# Fitting a minibinder to Ap4A hydrolase

The site on diadenosine tetraphosphate (Ap4A) hydrolase from Eubacteriales poses a problem of mixed chemistry. Hydrophobic side chains lie among charged and polar groups, spread over helices, strands and loops. A binder must cover the former while compensating the latter for any water it displaces.

Target sequence: MENCFYCEKSDKLNELMVKVIDLAYSDVYLIRNQNFPGRCVVAYKDHKRELFELEKQELIGFTEEVSLVTKVINDMFKADKMNYGIYGDGVPHLHYHIVPKKKDEYCWGAPFSLTGNDNYLEETELQDRAAKIRSEIQKGR

Starting minibinder, 65 residues: SEEERRIVRDGLKKVRHAKSRVADMYVLGQINHEEFERRWSELKAVHEKLNGGDAAAYAELMRLI

Here is the predicted structure of the unmutated complex.
């Protein structure tokens, strides 16, 4: 039984995040709850569960796209350190959380949390942020 | 009324946050798919009422969260 947000691209997915850009190996989303400003999801384009399921070329391509997105987010949000996480206990579709952290701000010194520190932007501000991220990603391709 | 419009605006904010929290619980494996769909469906119904300007839906929302 397959109930996957990323495969279905449903209204539920749209309630949680906005699409930033489609890349060759990944779909990039901006999380609506900006509990870490700039936090994105980079989801593998097909339903794979684990990094080890990817063929060499796919793994390289996916990882290069994660790196590109991470660099853009790092620079735009002036991160002190980027954190990365793949969590799939409930939704196993392979996806990275890309999390910019700043010294002495939420979760500095500890693993980042997917919850807490809620920061929901107005829709126009969120869409503007997504558009700027998309533009910077396109420049770096 | 003005008070009703305020209640609806606050309700819309709260229901969007509640949907996000329920989805996070599901992603983390804290609730299964059946429970996620049930909670999501309840919040969606209230969300639609609030979008329609139904201030009474605020009380329904508070019961769900």
């Amino acid at each position: 039984m397959e109930n996957c947000f990323y495969c279905e691209k449903s209204d539920k997915l749209n309630e949680l995040m906005v699409k930033v850009i489609d890349l060759a190996y990944s779909d990039v989303y901006l999380i609506r709850n900006q509990n870490f400003p700039g936090r994105c999801v980079v989801a593998y384009k097909d339903h794979k569960r684990e990094l080890f399921e990817l063929e060499k070329q796919e793994l390289i391509g996916f990882t290069e796209e994660v790196s590109l997105v991470t660099k853009v987010i790092n620079d735009m949000f002036k991160a002190d350190k980027m954190n990365y996480g793949i969590y799939g206990d409930g939704v196993p579709h392979l996806h990275y959380h890309i999390v910019p952290k700043k010294k002495d701000e939420y979760c500095w010194g500890a693993p980042f949390s997917l919850t807490g520190n809620d920061n929901y932007l107005e829709e126009t501000e969120l869409q503007d942020r997504a558009a700027k991220i998309r533009s910077e990603i396109q420049k770096g391709r | 009324s003005e008070e009703e419009r305020r209640i609806v605006r606050d309700g819309l904010k709260k229901v969007r946050h509640a949907k996000s929290r329920v989805a996070d619980m599901y992603v983390l494996g804290q609730i299964n798919h059946e429970e996620f769909e049930r909670r999501w469906s309840e919040l969606k119904a209230v969300h639609e009422k609030l979008n329609g300007g139904d201030a009474a839906a605020y009380a329904e929302l508070m019961r769900l969260i």

All structures and changes in binding described here come from computation, with no experimental measurement. The binder meets the target through its first two helices. Each design adds one mutation to the running best and is compared with it.

## D24M

For the D24M variant, the predicted binding affinity improves. Aspartate, on the binder's first helix, rests against target T115. Methionine keeps that contact and also reaches target L114, although binder S20 stops packing against target Y120. A long, flexible, nonpolar side chain probably suits this patch better than a short carboxylate. M24 is carried forward.

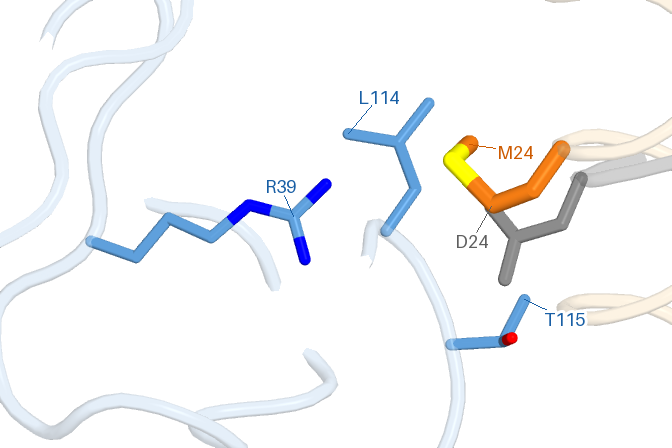
D24M beside target R39, L114 and T115, with the old side chain in gray, the new one in orange and target residues in blue. Only one of the repeated predictions is pictured each time, with dashes for its possible hydrogen bonds; the text goes by what most predictions agree on, which may be fewer bonds.

## S20F

With S20F, binding to the target rises in the model. Serine, one helical turn before M24, hydrogen-bonds to target Y120. Phenylalanine gives up that bond and lies against target I31, N33 and T115. The surface buried by the ring appears to outweigh the lost polar interaction, and F20 joins the running best.

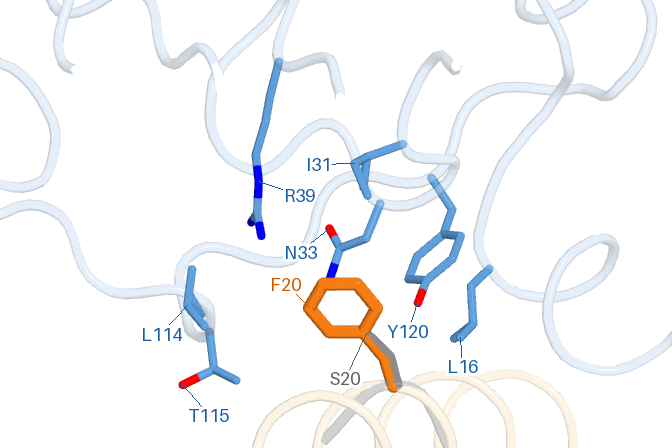
S20F among target L16, I31, N33, R39, L114, T115 and Y120.

## M24V

Under M24V, the interface is expected to become weaker. Valine still touches target L114 and T115, but binder F20 loses target I31 and binder V27 loses target Y87. A new hydrogen bond from binder Y26 to the backbone of target N3 does not compensate. The short, branched side chain may seat the helix less well, so methionine stays.

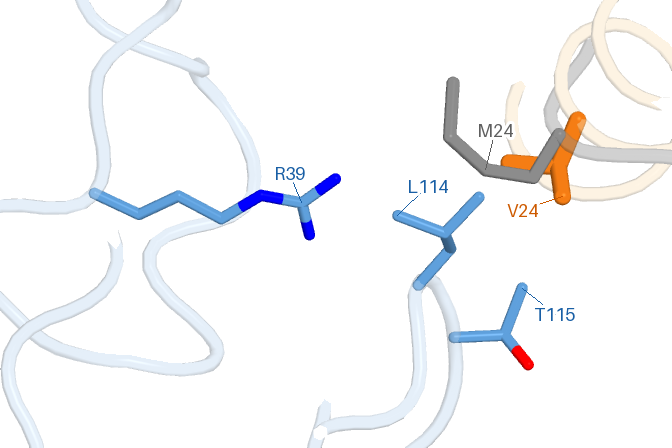
M24V beside target R39, L114 and T115.

## V27D

Grafting V27D onto the running best improves its predicted grip on the target. Valine, late in the first helix, packs against target Y87 and V91 and makes a backbone-to-backbone hydrogen bond with G90. Aspartate loses Y87 but retains the others, adds backbone pairing with D89, and hydrogen-bonds to target H95 and H97. Histidines are good partners for a carboxylate and probably repay the cost of taking it out of water. D27 is kept.

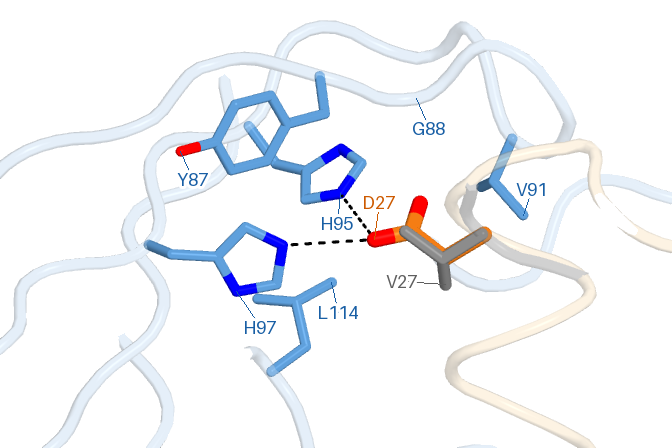
V27D among target Y87, G88, V91, H95, H97 and L114.

## H47Q

The predicted effect of H47Q on binding is neutral. Histidine on the second helix only grazes target E15, and glutamine does the same. So marginal a contact seems to offer little basis for preferring either, and H47 remains.

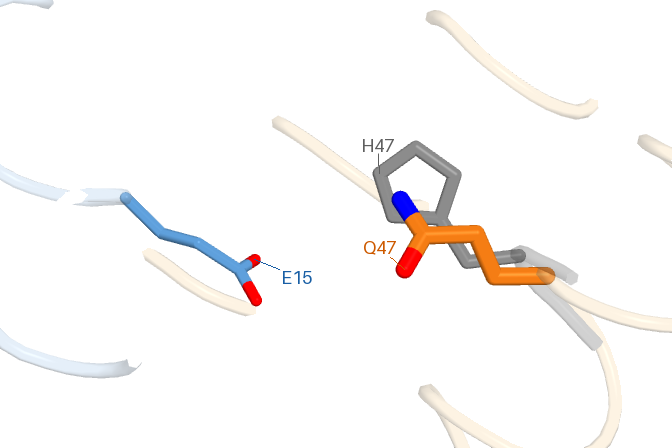
H47Q near target E15.

## A23L

For the A23L variant, the computed affinity declines sharply. Alanine on the first helix sits against target L16, whereas leucine also touches F5, K12 and E15. Binder F20 and D27 pick up contacts too, but binder R16 leaves target Y120 and binder H17 loses its hydrogen bond and packing with target D118. The extra bulk likely displaces the helix, showing that a side chain can touch more and still fit worse. Alanine stays.

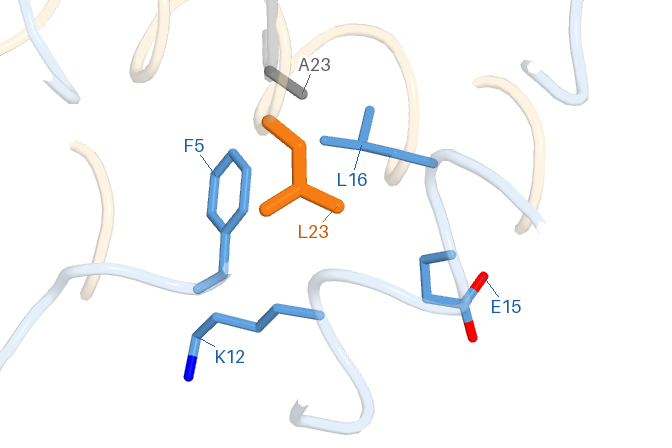
A23L among target F5, K12, E15 and L16.

## F20I

With F20I, modelled binding drops steeply. Isoleucine abandons the ring's partners, target I31, N33 and T115, for L16, R32 and Y120. Binder A23 gains target F5, but binder R16 and H17 lose their holds on target Y120 and D118, respectively. Hydrophobicity alone seems insufficient without the ring's reach and flat shape, and F20 is retained.

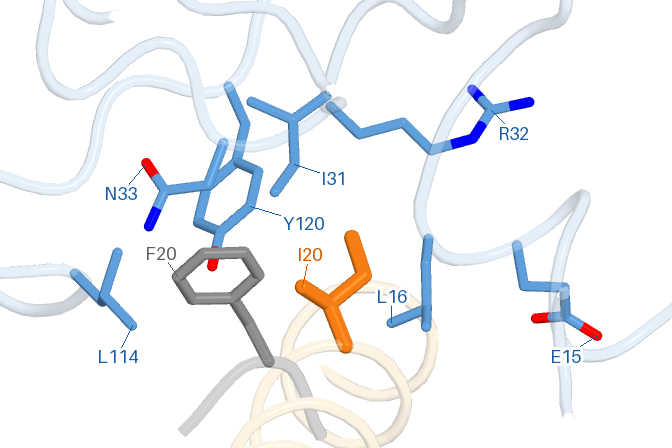
F20I among target E15, L16, I31, R32, N33, L114 and Y120.

## F36Y

Under F36Y, the predicted interface becomes much weaker. Both rings pack from the second helix against target F5 and K12, and binder H33 even gains a hydrogen bond to target N3. These contacts do not explain the loss, though the added hydroxyl may be poorly accommodated. Phenylalanine stays.

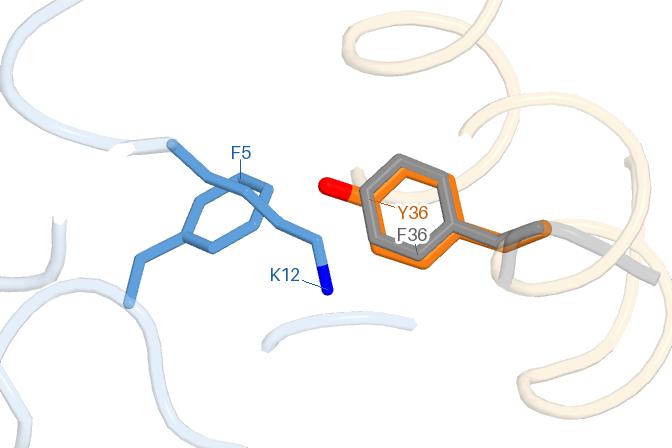
F36Y beside target F5 and K12.

## H17R

Grafting H17R onto the running best leaves its computed grip about the same. Histidine on the first helix hydrogen-bonds to target D118 and packs against both D118 and Y120. Arginine keeps the D118 packing and forms a salt bridge there, but lets go of Y120. Gain and loss plausibly cancel, and the mutation is not adopted.

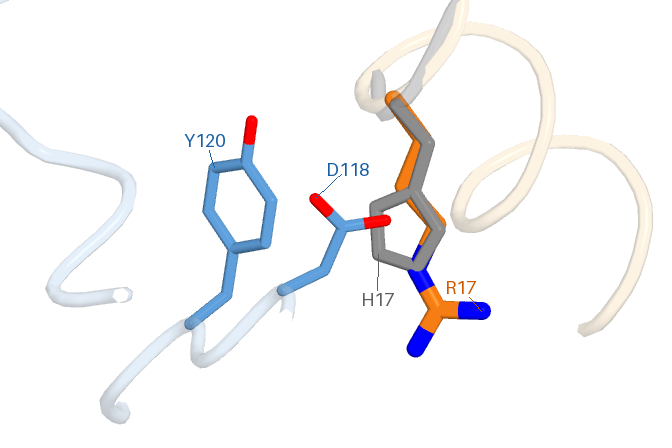
H17R beside target D118 and Y120.

## F20V

The prediction for F20V is strongly unfavorable. Valine touches target L16 and Y120 in place of I31, N33 and T115. Binder A23 and Y26 gain target F5 and G90, respectively, but, as with isoleucine, the R16 contact with target Y120 and the H17 contacts with target D118 disappear. Neither branched side chain seems able to fill the ring's place, so F20 remains.

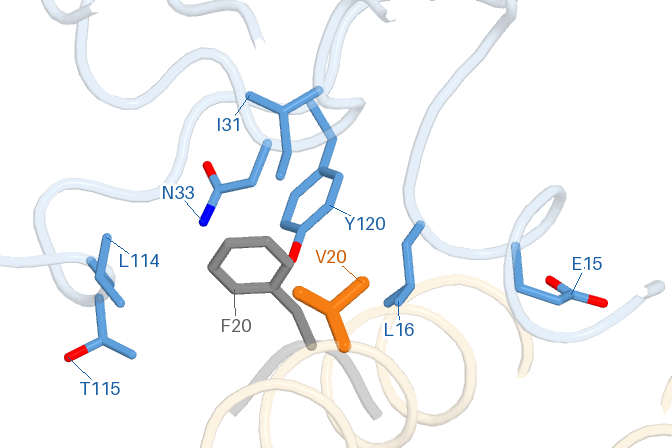
F20V among target E15, L16, I31, N33, L114, T115 and Y120.

## D10E

For the D10E variant, the predicted affinity holds steady. Neither acid makes a persistent contact with the target from this early part of the first helix. An extra methylene with no change in charge probably goes unnoticed, and D10 is left in place.

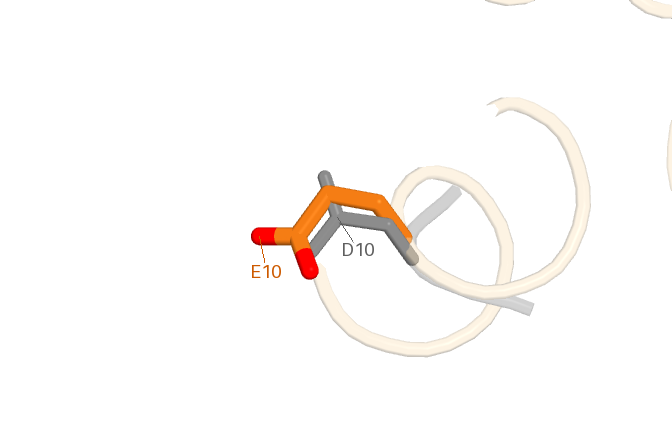
D10E on the binder, with no target residue close enough to be drawn.

## E37P

With E37P, binding falls heavily, according to the model. Glutamate forms a salt bridge with target K12, while proline has no lasting partner. Binder H33 also loses target N3 and binder W40 loses target L16, although binder D27 gains a backbone bond with target G88. Proline both removes the charge and lacks the amide hydrogen that a helix relies on, so either lost pairing or distortion of the second helix could be responsible. E37 stays.

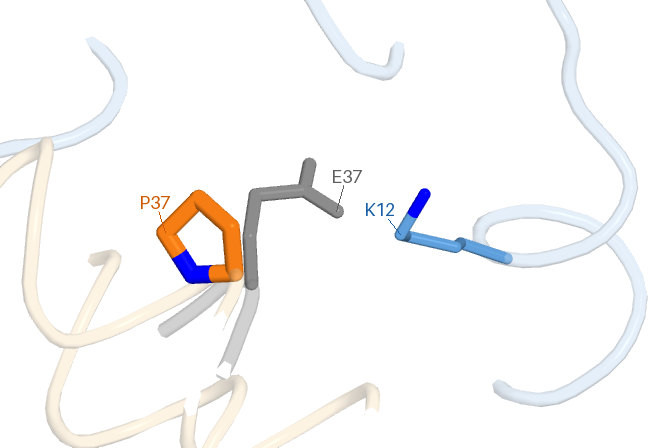
E37P beside target K12.

## M24R

Under M24R, the interface is expected to be far weaker. Methionine packs against target L114 and T115, but with arginine the complex cannot be modelled reliably, so no new contacts can be assigned. A bulky positive charge may be unwelcome on this patch, which lies near target R39. M24 is retained.

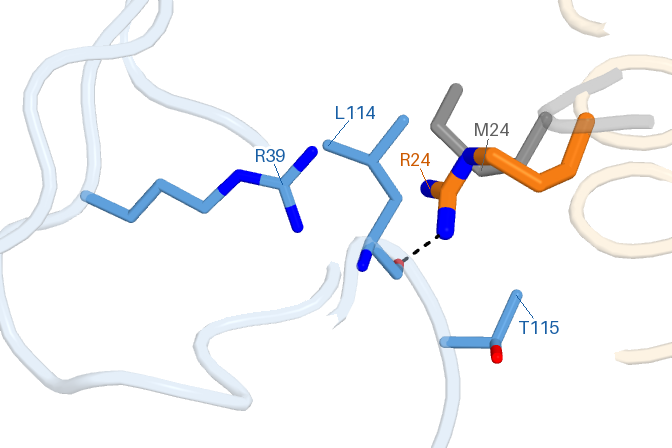
M24R near target R39, L114 and T115.

## N32S

Grafting N32S onto the running best leaves its predicted hold essentially unchanged. The position lies in the loop between the binder's first two helices, where neither asparagine nor serine consistently touches the target. That probably explains the indifference, and asparagine stays.

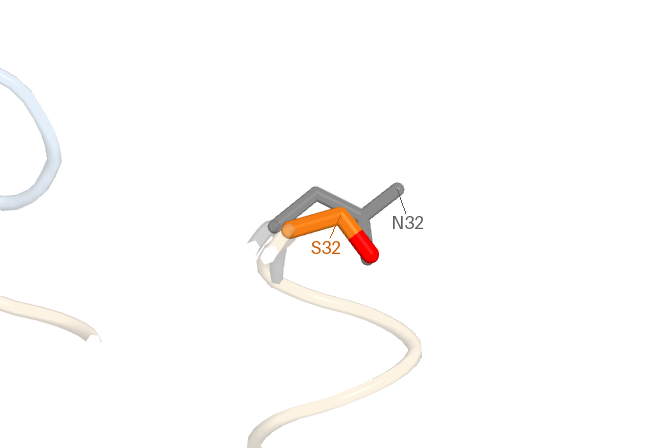
N32S on the binder, with no target residue near enough to be shown.

## D27L

The computed verdict on D27L is unfavorable. Leucine restores the pattern seen with valine, packing against target Y87 and V91 and keeping the backbone bond with G90. It forfeits the hydrogen bonds to target H95 and H97 and the backbone bond with D89. Both nonpolar residues trail aspartate, suggesting that polar pairing matters more here than added packing. D27 remains.

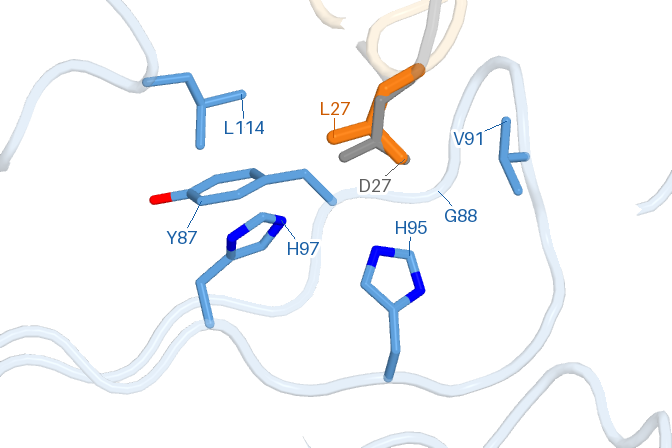
D27L among target Y87, G88, V91, H95, H97 and L114.

## R16Y

For the R16Y variant, the modelled affinity declines. Arginine and tyrosine both lie against target Y120 from the first helix, so the contacts leave the difference unexplained. Arginine's charge or flexibility may suit the surroundings better, and it is kept.

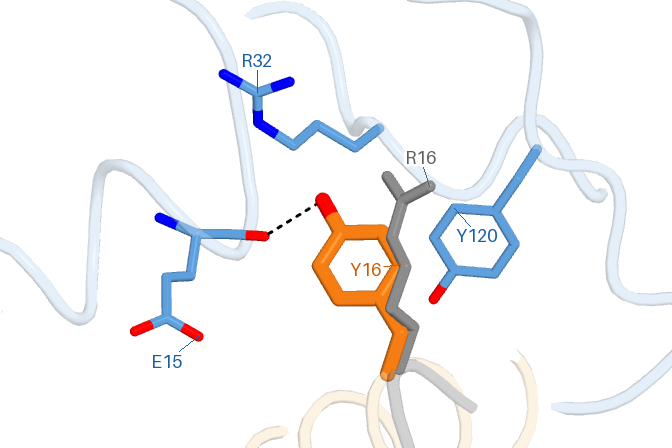
R16Y near target E15, R32 and Y120.

## The final design

The best design overall combines S20F, D24M and V27D, all on the first helix. It is predicted to bind far better than the starting design, and its interface is modelled with confidence.

Final sequence: SEEERRIVRDGLKKVRHAKFRVAMMYDLGQINHEEFERRWSELKAVHEKLNGGDAAAYAELMRLI

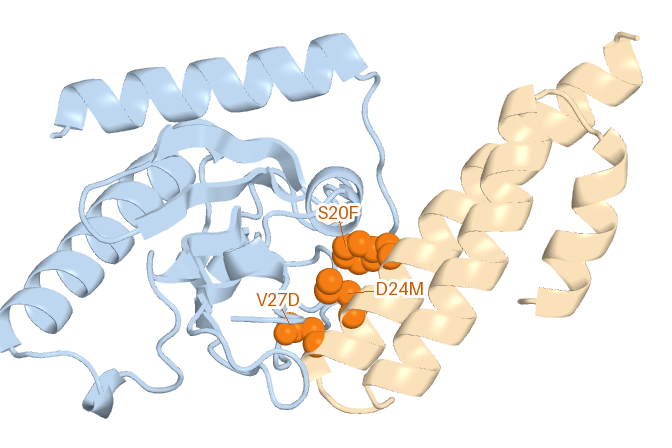
The whole final complex, with the target in pale blue, the binder in pale orange and side chains that differ from the start as orange spheres.

## What this target wants from a binder

The predictions favor a first helix with an aromatic ring at position 20, against target I31, N33 and T115, and a long, flexible, nonpolar residue at 24, against L114 and T115. They favor a small residue at 23, facing target L16, and a carboxylate at 27, paired with target H95 and H97. Arginine is preferred to tyrosine at 16, while histidine or arginine at 17 can engage target D118.

On the second helix, the predictions favor phenylalanine at 36, against target F5 and K12, and keeping the glutamate at 37 that pairs with K12. Binder K19, Y26, L28, H33 and W40 also contact the target, but their preferences are untested. Positions 10, 32 and 47 tolerate the substitutions tried.

The predictions argue against branched aliphatic residues at 20, bulk at 23, valine or arginine at 24, nonpolar residues at 27, tyrosine at 36 and proline at 37. Overall, they favor side chains that match the local shape and polarity without disturbing their neighbors' contacts.